The target was a multi-ubiquitin domain-containing protein from the Terrabacteria group, possibly a single domain of the full protein.

Target sequence: METEKKKSTTLMINGRAREWNDKEISFEELVGLAYPNPPQGSNIEYTITFRRGNGNKPEGSLKAGQSVKVKEGMIFDVTPTDLS

The binder was an antibody Fv, numbered here sequentially along each chain.

Starting design: VH: QVQLQQSDAELVKPGASVKISCKASGYPYTSNVIHWAKQKPEQGLEWIGYIFFFFGTTKYNEKFKGKATLTADKSSSTAYMQLNSLTSEDSAVYFCKRRSFSHWGQGTTLTVSS VL: DIQMTQSPASLSVSVGETVTITCRASENIDDSLAWYQQKQGKSPQLLVYAADDLNDGVPSRFSGSGSGTQYSLKINSLQSEDFGSYYCQHYFNSPHTFGGGTRLEIK

Predicted complex (target, then binder):
Amino acid sequence: METEKKKSTTLMINGRAREWNDKEISFEELVGLAYPNPPQGSNIEYTITFRRGNGNKPEGSLKAGQSVKVKEGMIFDVTPTDLS
Amino acid sequence: QVQLQQSDAELVKPGASVKISCKASGYPYTSNVIHWAKQKPEQGLEWIGYIFFFFGTTKYNEKFKGKATLTADKSSSTAYMQLNSLTSEDSAVYFCKRRSFSHWGQGTTLTVSS
Amino acid sequence: DIQMTQSPASLSVSVGETVTITCRASENIDDSLAWYQQKQGKSPQLLVYAADDLNDGVPSRFSGSGSGTQYSLKINSLQSEDFGSYYCQHYFNSPHTFGGGTRLEIK
């Protein structure tokens, strides 16, 4: 097996396994992966939490514009809230 | 192959507006987040803001609110930055970039001159 | 807003020397830090992200380190192609501010 290929990390996003090819993932990328067909409108707010992260930050949350270093088996919960 | 192609250099008069484009090829639209930065020759880089194509959502550096307006056209995979009420302080090179994959556009030089 | 204090502002060195550039954040940025190299008249290019992860294709003489509020970029055995400007940037929260830059010049 060649170790020089582009790295791939398995993330759990809302209970589904996803392959990710960068060492970081952003709030915006997680929203797009979790909800590829979003409801139309400006009244949806997303909350993102994670666990089983890297040793210095094994769990936490992401706000819009933030990113986090990924780890194999890292778990994300991406939750929409309709504010209408 | 991922590329960011920006529009050509602009020479404009004070008080005018300009719209700079950044075409993002090779990206799935669900992951397109385009950031913009300003660089003056003797000064550093300033972050202007970003636009997330998927929802059309934007974030701005407070310093640039009212000066810059970010929009996107999903069908052409193109981000736009409009700069209003131009002054000589707006003369700079403006870059677009993809935050997660750190691809930068080639830059667009704006010269505001009487 | 998180301020990034980058030092030194300029440095004149010879090929083969070891260089360290530092960035201090005004508050914890949780390793959300990138280093860029910019050649005259060109766009910036990513060297390091996540404080210490070397971007693909970047020579191993470059390394990033640090945590919390203190971060460094180290260039071992400087080569002629390493001269140019260097910038740090945090991406922890908005605004994603840059350091003031370091101009690395040949002595």
């Amino acid at each position: 097996m060649e170790t020089e290929k582009k790295k791939s990390t398995t993330l759990m996003i809302n209970g589904r396994a996803r392959e990710w090819n960068d060492k970081e993932i952003s709030f915006e990328e997680l929203v797009g992966l979790a909800y590829p067909n979003p409801p139309q409108g400006s009244n949806i707010e997303y909350t993102i939490t994670f666990r089983r992260g890297n040793g210095n930050k094994p769990e936490g949350s992401l706000k819009a514009g933030q990113s986090v270093k990924v780890k194999e088996g890292m778990i994300f919960d991406v939750t929409p809230t309709d504010l209408s | 192959q991922v590329q960011l192609q920006q529009s050509d250099a602009e020479l404009v008069k004070p008080g005018a507006s300009v719209k700079i484009s950044c075409k993002a090829s090779g990206y799935p639209y669900t992951s397109n987040v385009i950031h913009w930065a300003k660089q003056k020759p003797e000064q550093g880089l300033e972050w202007i803001g970003y636009i997330f194509f998927f929802f059309g959502t934007t974030k701005y550096n407070e310093k640039f609110k009212g000066k810059a307006t970010l929009t996107a056209d999903k069908s052409s995979s193109t981000a736009y930055m409009q700069l209003n009420s131009l002054t000589s302080e707006d003369s700079a090179v403006y870059f677009c970039k993809r935050r997660s994959f750190s691809h930068w556009g080639q830059g667009t030089t704006l010269t505001v001159s009487s | 807003d998180i301020q990034m204090t980058q030092s030194p502002a300029s440095l004149s060195v010879s090929v083969g020397e070891t260089v360290t550039i530092t960035c201090r954040a005004s508050e914890n940025i949780d390793d959300s830090l990138a280093w860029y190299q910019q050649k005259q008249g060109k766009s910036p290019q990513l060297l390091v992200y996540a404080a210490d992860d070397l971007n693909d294709g970047v020579p191993s003489r470059f390394s990033g380190s640090g945590s919390g509020t203190q971060y460094s970029l180290k260039i071992n055995s400087l080569q002629s192609e390493d001269f140019g400007s260097y910038y740090c940037q945090h991406y922890f929260n908005s605004p994603h501010t840059f350091g003031g830059g370091t101009r690395l010049e040949i002595k």

All structures and outcomes below were computed, and none was measured in an experiment.

The site included an acidic stretch of the target, running from Asp22 in a loop through Glu24 on a strand to Glu28 and Glu29 in a helix. Around it lay Pro36 and Pro38, the Ala64–Gln66 loop, and Lys23, Lys57 and Lys69. In the starting model, VH Val33, Tyr50 and Phe52 gathered around Glu28, while VH Phe54 and Phe55 covered the prolines. VL Tyr91 met Glu24, and VL aspartates paired with the lysines. Each variant was built on the best design so far, the incumbent, and compared with it.

## Variant 1: VL 91

With VL Tyr91→Arg engineered into CDR-L3, the target was predicted to find the binder an essentially unchanged partner. The tyrosine had packed against the target's Glu24 and hydrogen-bonded to it, whereas arginine formed a salt bridge. The charge pair apparently just made up for the lost ring, and the tyrosine stayed.

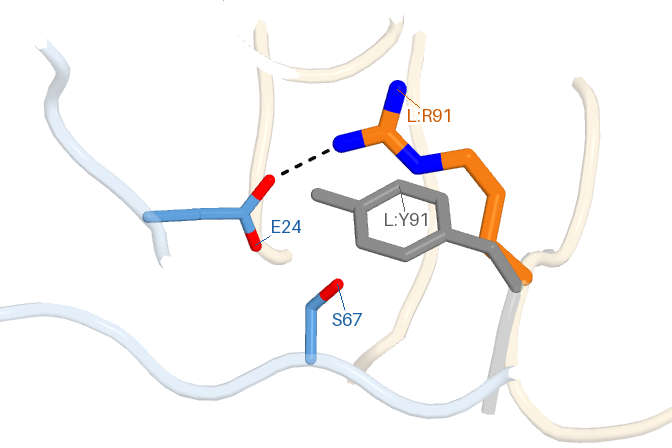
VL Tyr91→Arg beside target Glu24 and Ser67, with the old side chain gray, the new one orange and target residues blue. In every panel, a dashed line is a polar contact in that particular model; the discussion ignores those that don't recur across predictions.

## Variant 2: VH 52

Judged against the incumbent, the VH Phe52→His variant had a looser predicted hold. The CDR-H2 phenylalanine had rested on the target's Glu28, and with histidine the complex could not be modelled confidently. A smaller, more polar ring may cover the glutamate's carbon stem less well. The mutation was dropped.

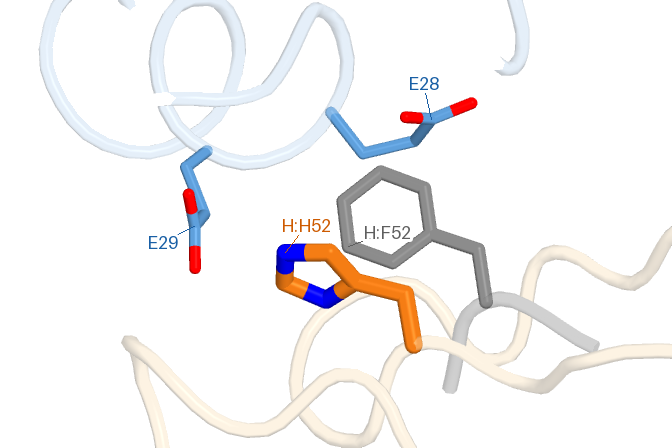
VH Phe52→His with target Glu28 and Glu29.

## Variant 3: VH 52 and VL 93

For VH Phe52→Ile with VL Asn93→Met, binding was expected to decrease. No reliable pose emerged, and neither mutation was kept. Asn93 in CDR-L3 had made no consistent target contact, which pointed suspicion at the loss of Phe52 from the target's Glu28. Branched isoleucine may be a poor substitute for a flat ring, though the methionine could also have contributed.

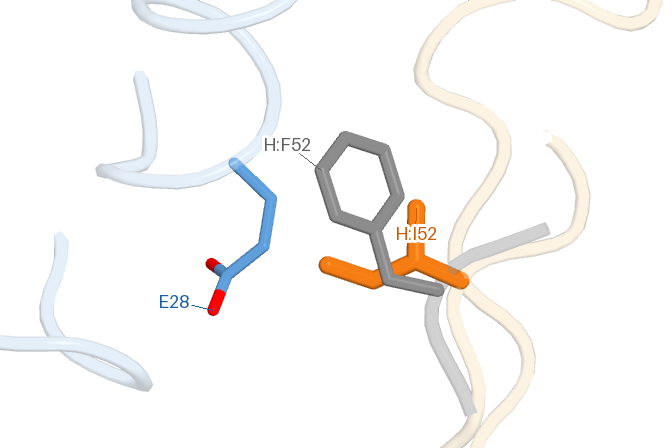
VH Phe52→Ile near target Glu28, overlaid on the incumbent's pose.

## Variant 4: VH 33 and VH 100

Introducing VH Val33→Lys and VH Ser100→Tyr made the binder a far looser predicted partner. Val33 in CDR-H1 had packed against the target's Glu28, while Ser100 in CDR-H3 had no regular contact. The variant's placement was uncertain. Both replacements were larger and may have crowded the interface, but their effects could not be separated, and both were discarded.

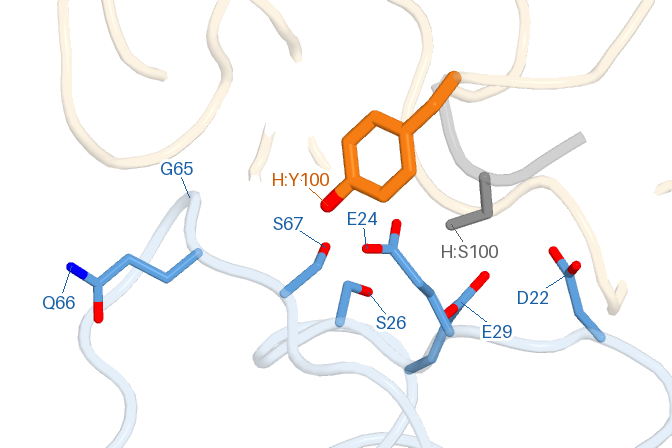
VH Ser100→Tyr overlaid on the incumbent's pose, among target residues including Asp22, Glu24 and Glu29.

## Variant 5: VH 100 and VL 32

The modelled hold of the VH Ser100→Lys and VL Ser32→Thr variant was neither firmer nor looser than the incumbent's. Neither serine had engaged the target consistently. Lysine formed salt bridges with the target's Asp22 and Glu29, the CDR-L1 threonine grazed Glu24 and Ser67, and VH Arg99 gained a salt bridge to Glu24. The cost of stripping water from these charges may have cancelled the benefit of pairing them. The incumbent stood.

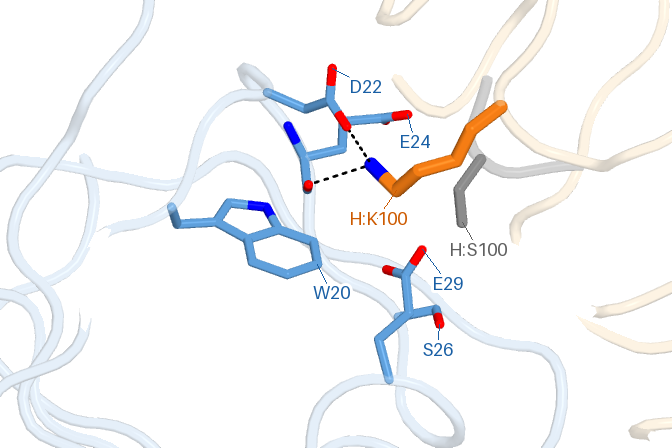
VH Ser100→Lys with target Trp20, Asp22, Glu24, Ser26 and Glu29.

## Variant 6: VH 50

With VH Tyr50→His, expected binding fell below the incumbent's. This CDR-H2 tyrosine had packed against the target's Glu28 and Gly65, hydrogen-bonding to the glutamate and to the glycine's backbone. Histidine gave no trustworthy pose, plausibly because it was too short to link the helix and loop in the same way. Tyrosine was retained.

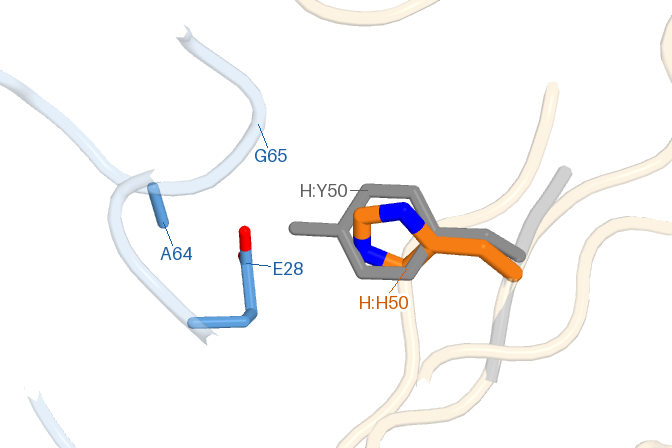
VH Tyr50→His with target Glu28, Ala64 and Gly65.

## Variant 7: VH 52 and VH 100

Given VH Phe52→His together with VH Ser100→Tyr, the target was predicted to find the binder a much looser partner. The pair removed the phenyl ring from the target's Glu28, left the binding arrangement unresolved, and was rejected. The decline exceeded that for His52 alone, implicating Tyr100 in this background. Since lysine had been accommodated at VH 100, the trouble was probably the ring's rigid bulk more than its length.

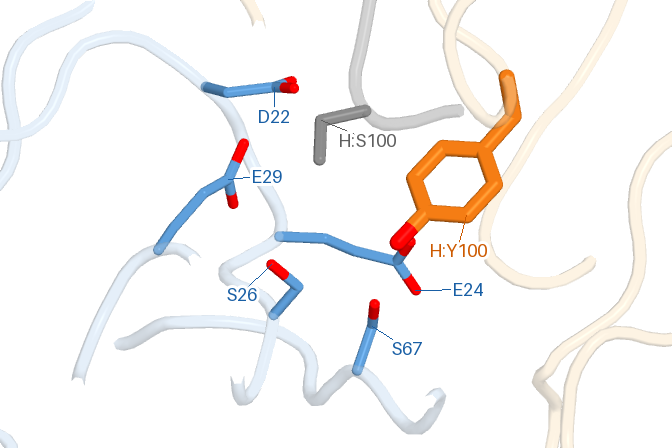
VH Ser100→Tyr superimposed on the incumbent's pose, near target Asp22, Glu24, Ser26, Glu29 and Ser67.

## Variant 8: VH 33

Against the incumbent, the VH Val33→Pro variant's computed hold was looser. Valine had sat against the target's Glu28, and the proline variant could not be placed with confidence. Proline restricts the backbone and lacks an amide hydrogen, either of which might have disturbed CDR-H1 here. Valine remained.

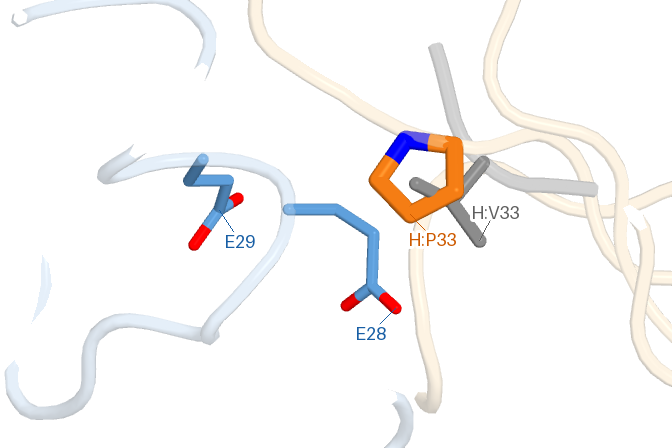
VH Val33→Pro with target Glu28 and Glu29.

## Variant 9: VH 55

With VH Phe55→Leu in CDR-H2, binding was expected to increase. Phenylalanine had touched the target's Val31, Pro38 and Tyr46, while leucine packed only on Pro38. The reduced contact did not explain the gain, although a smaller hydrophobic side chain may have let the loop settle more easily. This variant became the incumbent.

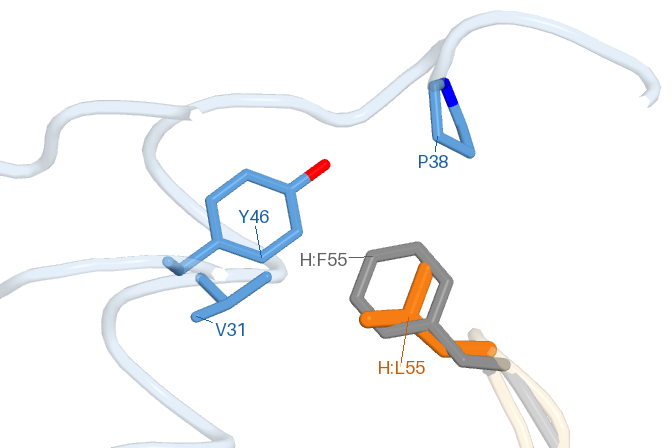
VH Phe55→Leu with target Val31, Pro38 and Tyr46.

## Variant 10: VH 32 and VL 94

Engineering in VH Asn32→His and VL Ser94→Pro gave the target a tighter predicted partner. VH 32 in CDR-H1 made no lasting contact before or after, but proline packed on the target's Gly65, where serine had no stable contact. Nearby, VL Phe92 exchanged its backbone hydrogen bond to Gln66 for packing, VL Asn93 hydrogen-bonded to Gln66, and VL Tyr91 reached Ser67. Proline may have steadied CDR-L3, though neither mutation was tested alone. Both were carried forward.

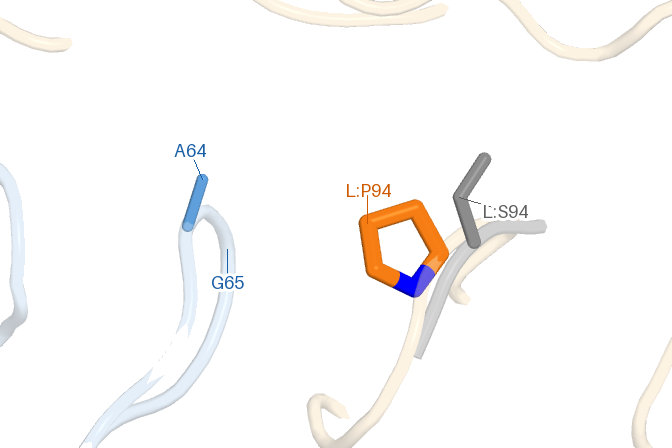
VL Ser94→Pro beside target Ala64 and Gly65.

## Variant 11: VH 50 and VH 54

The variant combining VH Tyr50→Arg and VH Phe54→Met had a looser modelled hold than the incumbent. Arginine packed on the target's Glu28 and formed a salt bridge with it, but lost tyrosine's contacts with Gly65. Methionine preserved the packing on Gly32, Pro36 and Pro38, trading Tyr35 for Val31. Losing the link to Gly65 was a plausible cause, though not an isolated one. Neither mutation was adopted.

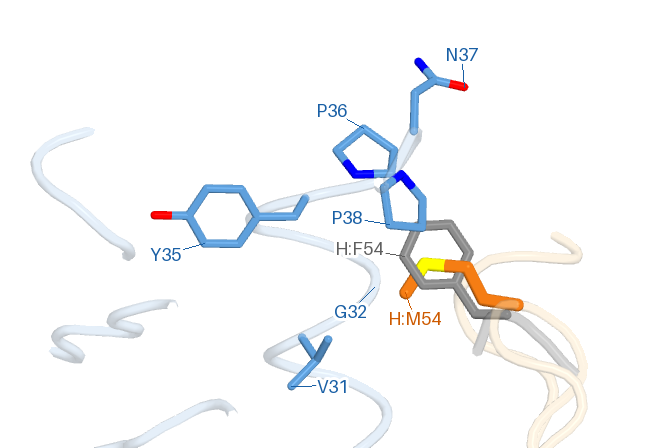
VH Phe54→Met with target Val31, Gly32 and Tyr35 through Pro38.

## Variant 12: VH 29 and VH 99

For VH Tyr29→Phe with VH Arg99→Ser, expected binding rose. Tyr29 in CDR-H1 had only brushed the target's Pro36, and phenylalanine made no regular contact. Arg99 in CDR-H3 had by then been forming salt bridges with Asp22 and Glu29, which gave way to a serine hydrogen bond to Glu29.

VH His32 now packed on the target's Trp20, and VH Val33 gained packing and a backbone hydrogen bond with Glu29, while VH Phe101 left Glu24. Removing arginine's bulk may have let CDR-H1 approach, but the credit belonged to the pair, and both entered the incumbent.

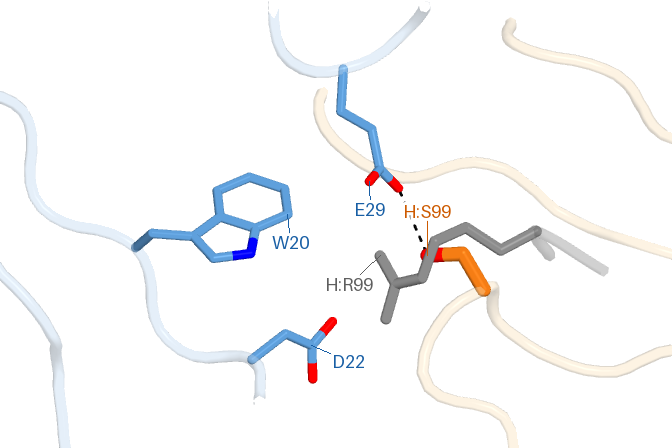
VH Arg99→Ser with target Trp20, Asp22 and Glu29.

## Variant 13: VH 98 and VL 49

With VH Arg98→Ile and VL Tyr49→Val, the binder was computed to be a looser partner. Isoleucine gave up the CDR-H3 arginine's salt bridge to the target's Asp22. Valine, in the framework, still packed on Lys23 and Glu24 but no longer on Lys69. Added contacts from VL Asp30 to Lys57 and from VL Asp53 to Lys23 apparently did not compensate. Either loss could have mattered, and both mutations were set aside.

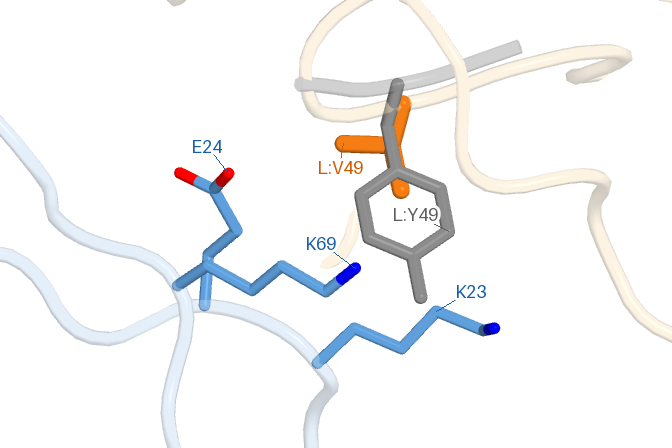
VL Tyr49→Val with target Lys23, Glu24 and Lys69.

## Variant 14: VH 53 and VH 54

Relative to the incumbent, the VH Phe53→Pro and VH Phe54→Asn variant had a firmer predicted hold. Neither residue at VH 53 engaged the target consistently. Phe54 had covered the target's Gly32, Pro36 and Pro38, whereas asparagine only skimmed Pro36. VH Leu55 also lost a contact it had acquired with Val31. The contacts did not account for the improvement, which might have come from a more favorable CDR-H2 turn. Both mutations were kept.

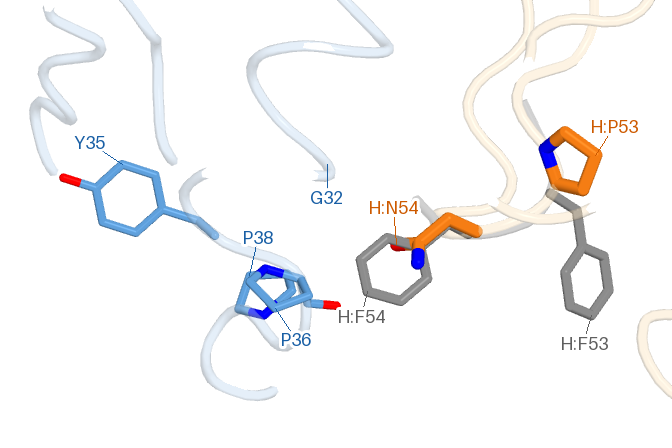
VH Phe53→Pro and Phe54→Asn with target Gly32, Tyr35, Pro36 and Pro38.

## Variant 15: VL 53 and VL 94

With VL Asp53→Ser and VL Pro94→Leu, binding was expected to stay level. In CDR-L2, a salt bridge to the target's Lys69 became a hydrogen bond. Leucine kept proline's packing on Gly65 and extended it to Ala64. VH Val33 and Thr57 also gained packing on Glu28, and VL Asp31 hydrogen-bonded to the target's Asn56. These additions brought no clear net benefit, so the incumbent stood.

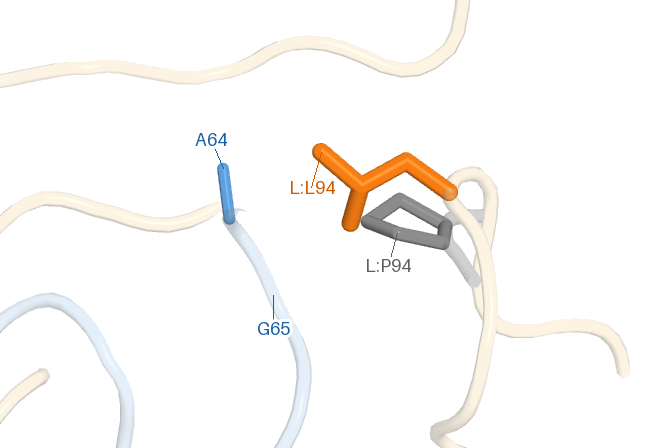
VL Pro94→Leu beside target Ala64 and Gly65.

## Variant 16: VL 53

VL Asp53→Ser alone left the target with a roughly unchanged partner in the prediction. Serine again hydrogen-bonded to the target's Lys69 in place of the salt bridge, suggesting that a neutral polar group was enough. It also implied that leucine had made little difference in the preceding variant. Aspartate stayed.

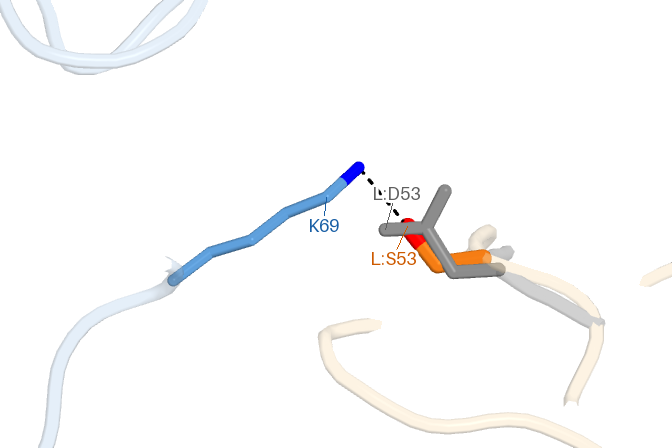
VL Asp53→Ser with target Lys69.

## Variant 17: VH 54

The VH Asn54→Tyr variant's computed hold was about as firm as the incumbent's. Where asparagine had made only glancing contact with the target's Pro36, tyrosine packed on Gly32 and Pro36 and hydrogen-bonded to the Pro36 backbone. With Pro53 in place, this position seemed to accept either a small amide or a ring, so the earlier gain probably did not come simply from removing an aromatic here. Asparagine was retained.

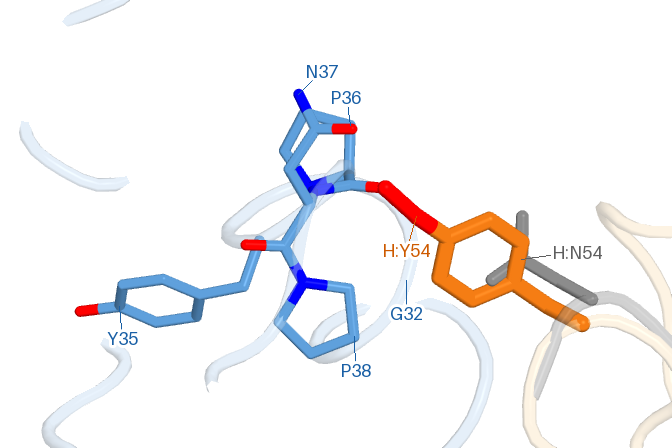
VH Asn54→Tyr with target Gly32 and Tyr35 through Pro38.

## The resulting design

The best design was variant 14, which had a confidently modelled interface and was predicted to bind far better than the start. It carried VH Tyr29→Phe, Asn32→His, Phe53→Pro, Phe54→Asn, Phe55→Leu and Arg99→Ser, plus VL Ser94→Pro.

Final sequence: VH: QVQLQQSDAELVKPGASVKISCKASGYPFTSHVIHWAKQKPEQGLEWIGYIFPNLGTTKYNEKFKGKATLTADKSSSTAYMQLNSLTSEDSAVYFCKRSSFSHWGQGTTLTVSS VL: DIQMTQSPASLSVSVGETVTITCRASENIDDSLAWYQQKQGKSPQLLVYAADDLNDGVPSRFSGSGSGTQYSLKINSLQSEDFGSYYCQHYFNPPHTFGGGTRLEIK

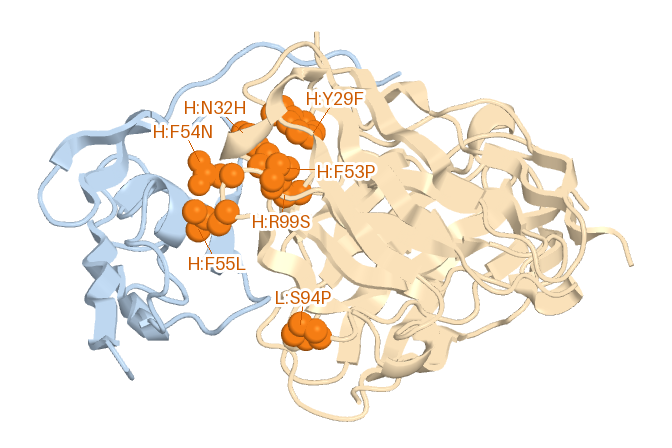
The final complex, with the target pale blue, the binder pale orange and side chains that differ from the start as orange spheres.

## What the target wanted

The predictions favored close packing and hydrogen bonds around the target's Glu28, Glu29 and Gly65. VH Tyr50 linked Glu28 to Gly65, VH Phe52 laid a nonpolar ring against the helix, and compact VH Val33 met Glu29. Every variant altering one of these positions fared worse, though some carried a second mutation.

Along the acidic stretch, the favored arrangement had VH Arg98 paired with Asp22, small polar serines at VH 99 and 100, and VL Tyr91 on Glu24. VH His32 rested on Trp20, and VL Tyr49 spanned Lys23, Glu24 and Lys69. Support for Arg98, Ser99, His32 and Tyr49 came from paired mutations.

The edges appeared more permissive. Leucine was preferred to phenylalanine at VH 55 over Pro38, following Pro53 and either asparagine or tyrosine at VH 54. Proline or leucine served at VL 94 against Gly65, and aspartate or serine at VL 53 against Lys69.

The predictions argued against histidine at VH 50 or 52, proline at VH 33 and tyrosine at VH 100. They also gave little reason to add positive charge just because the site was acidic, since no variant introducing lysine or arginine improved on its incumbent.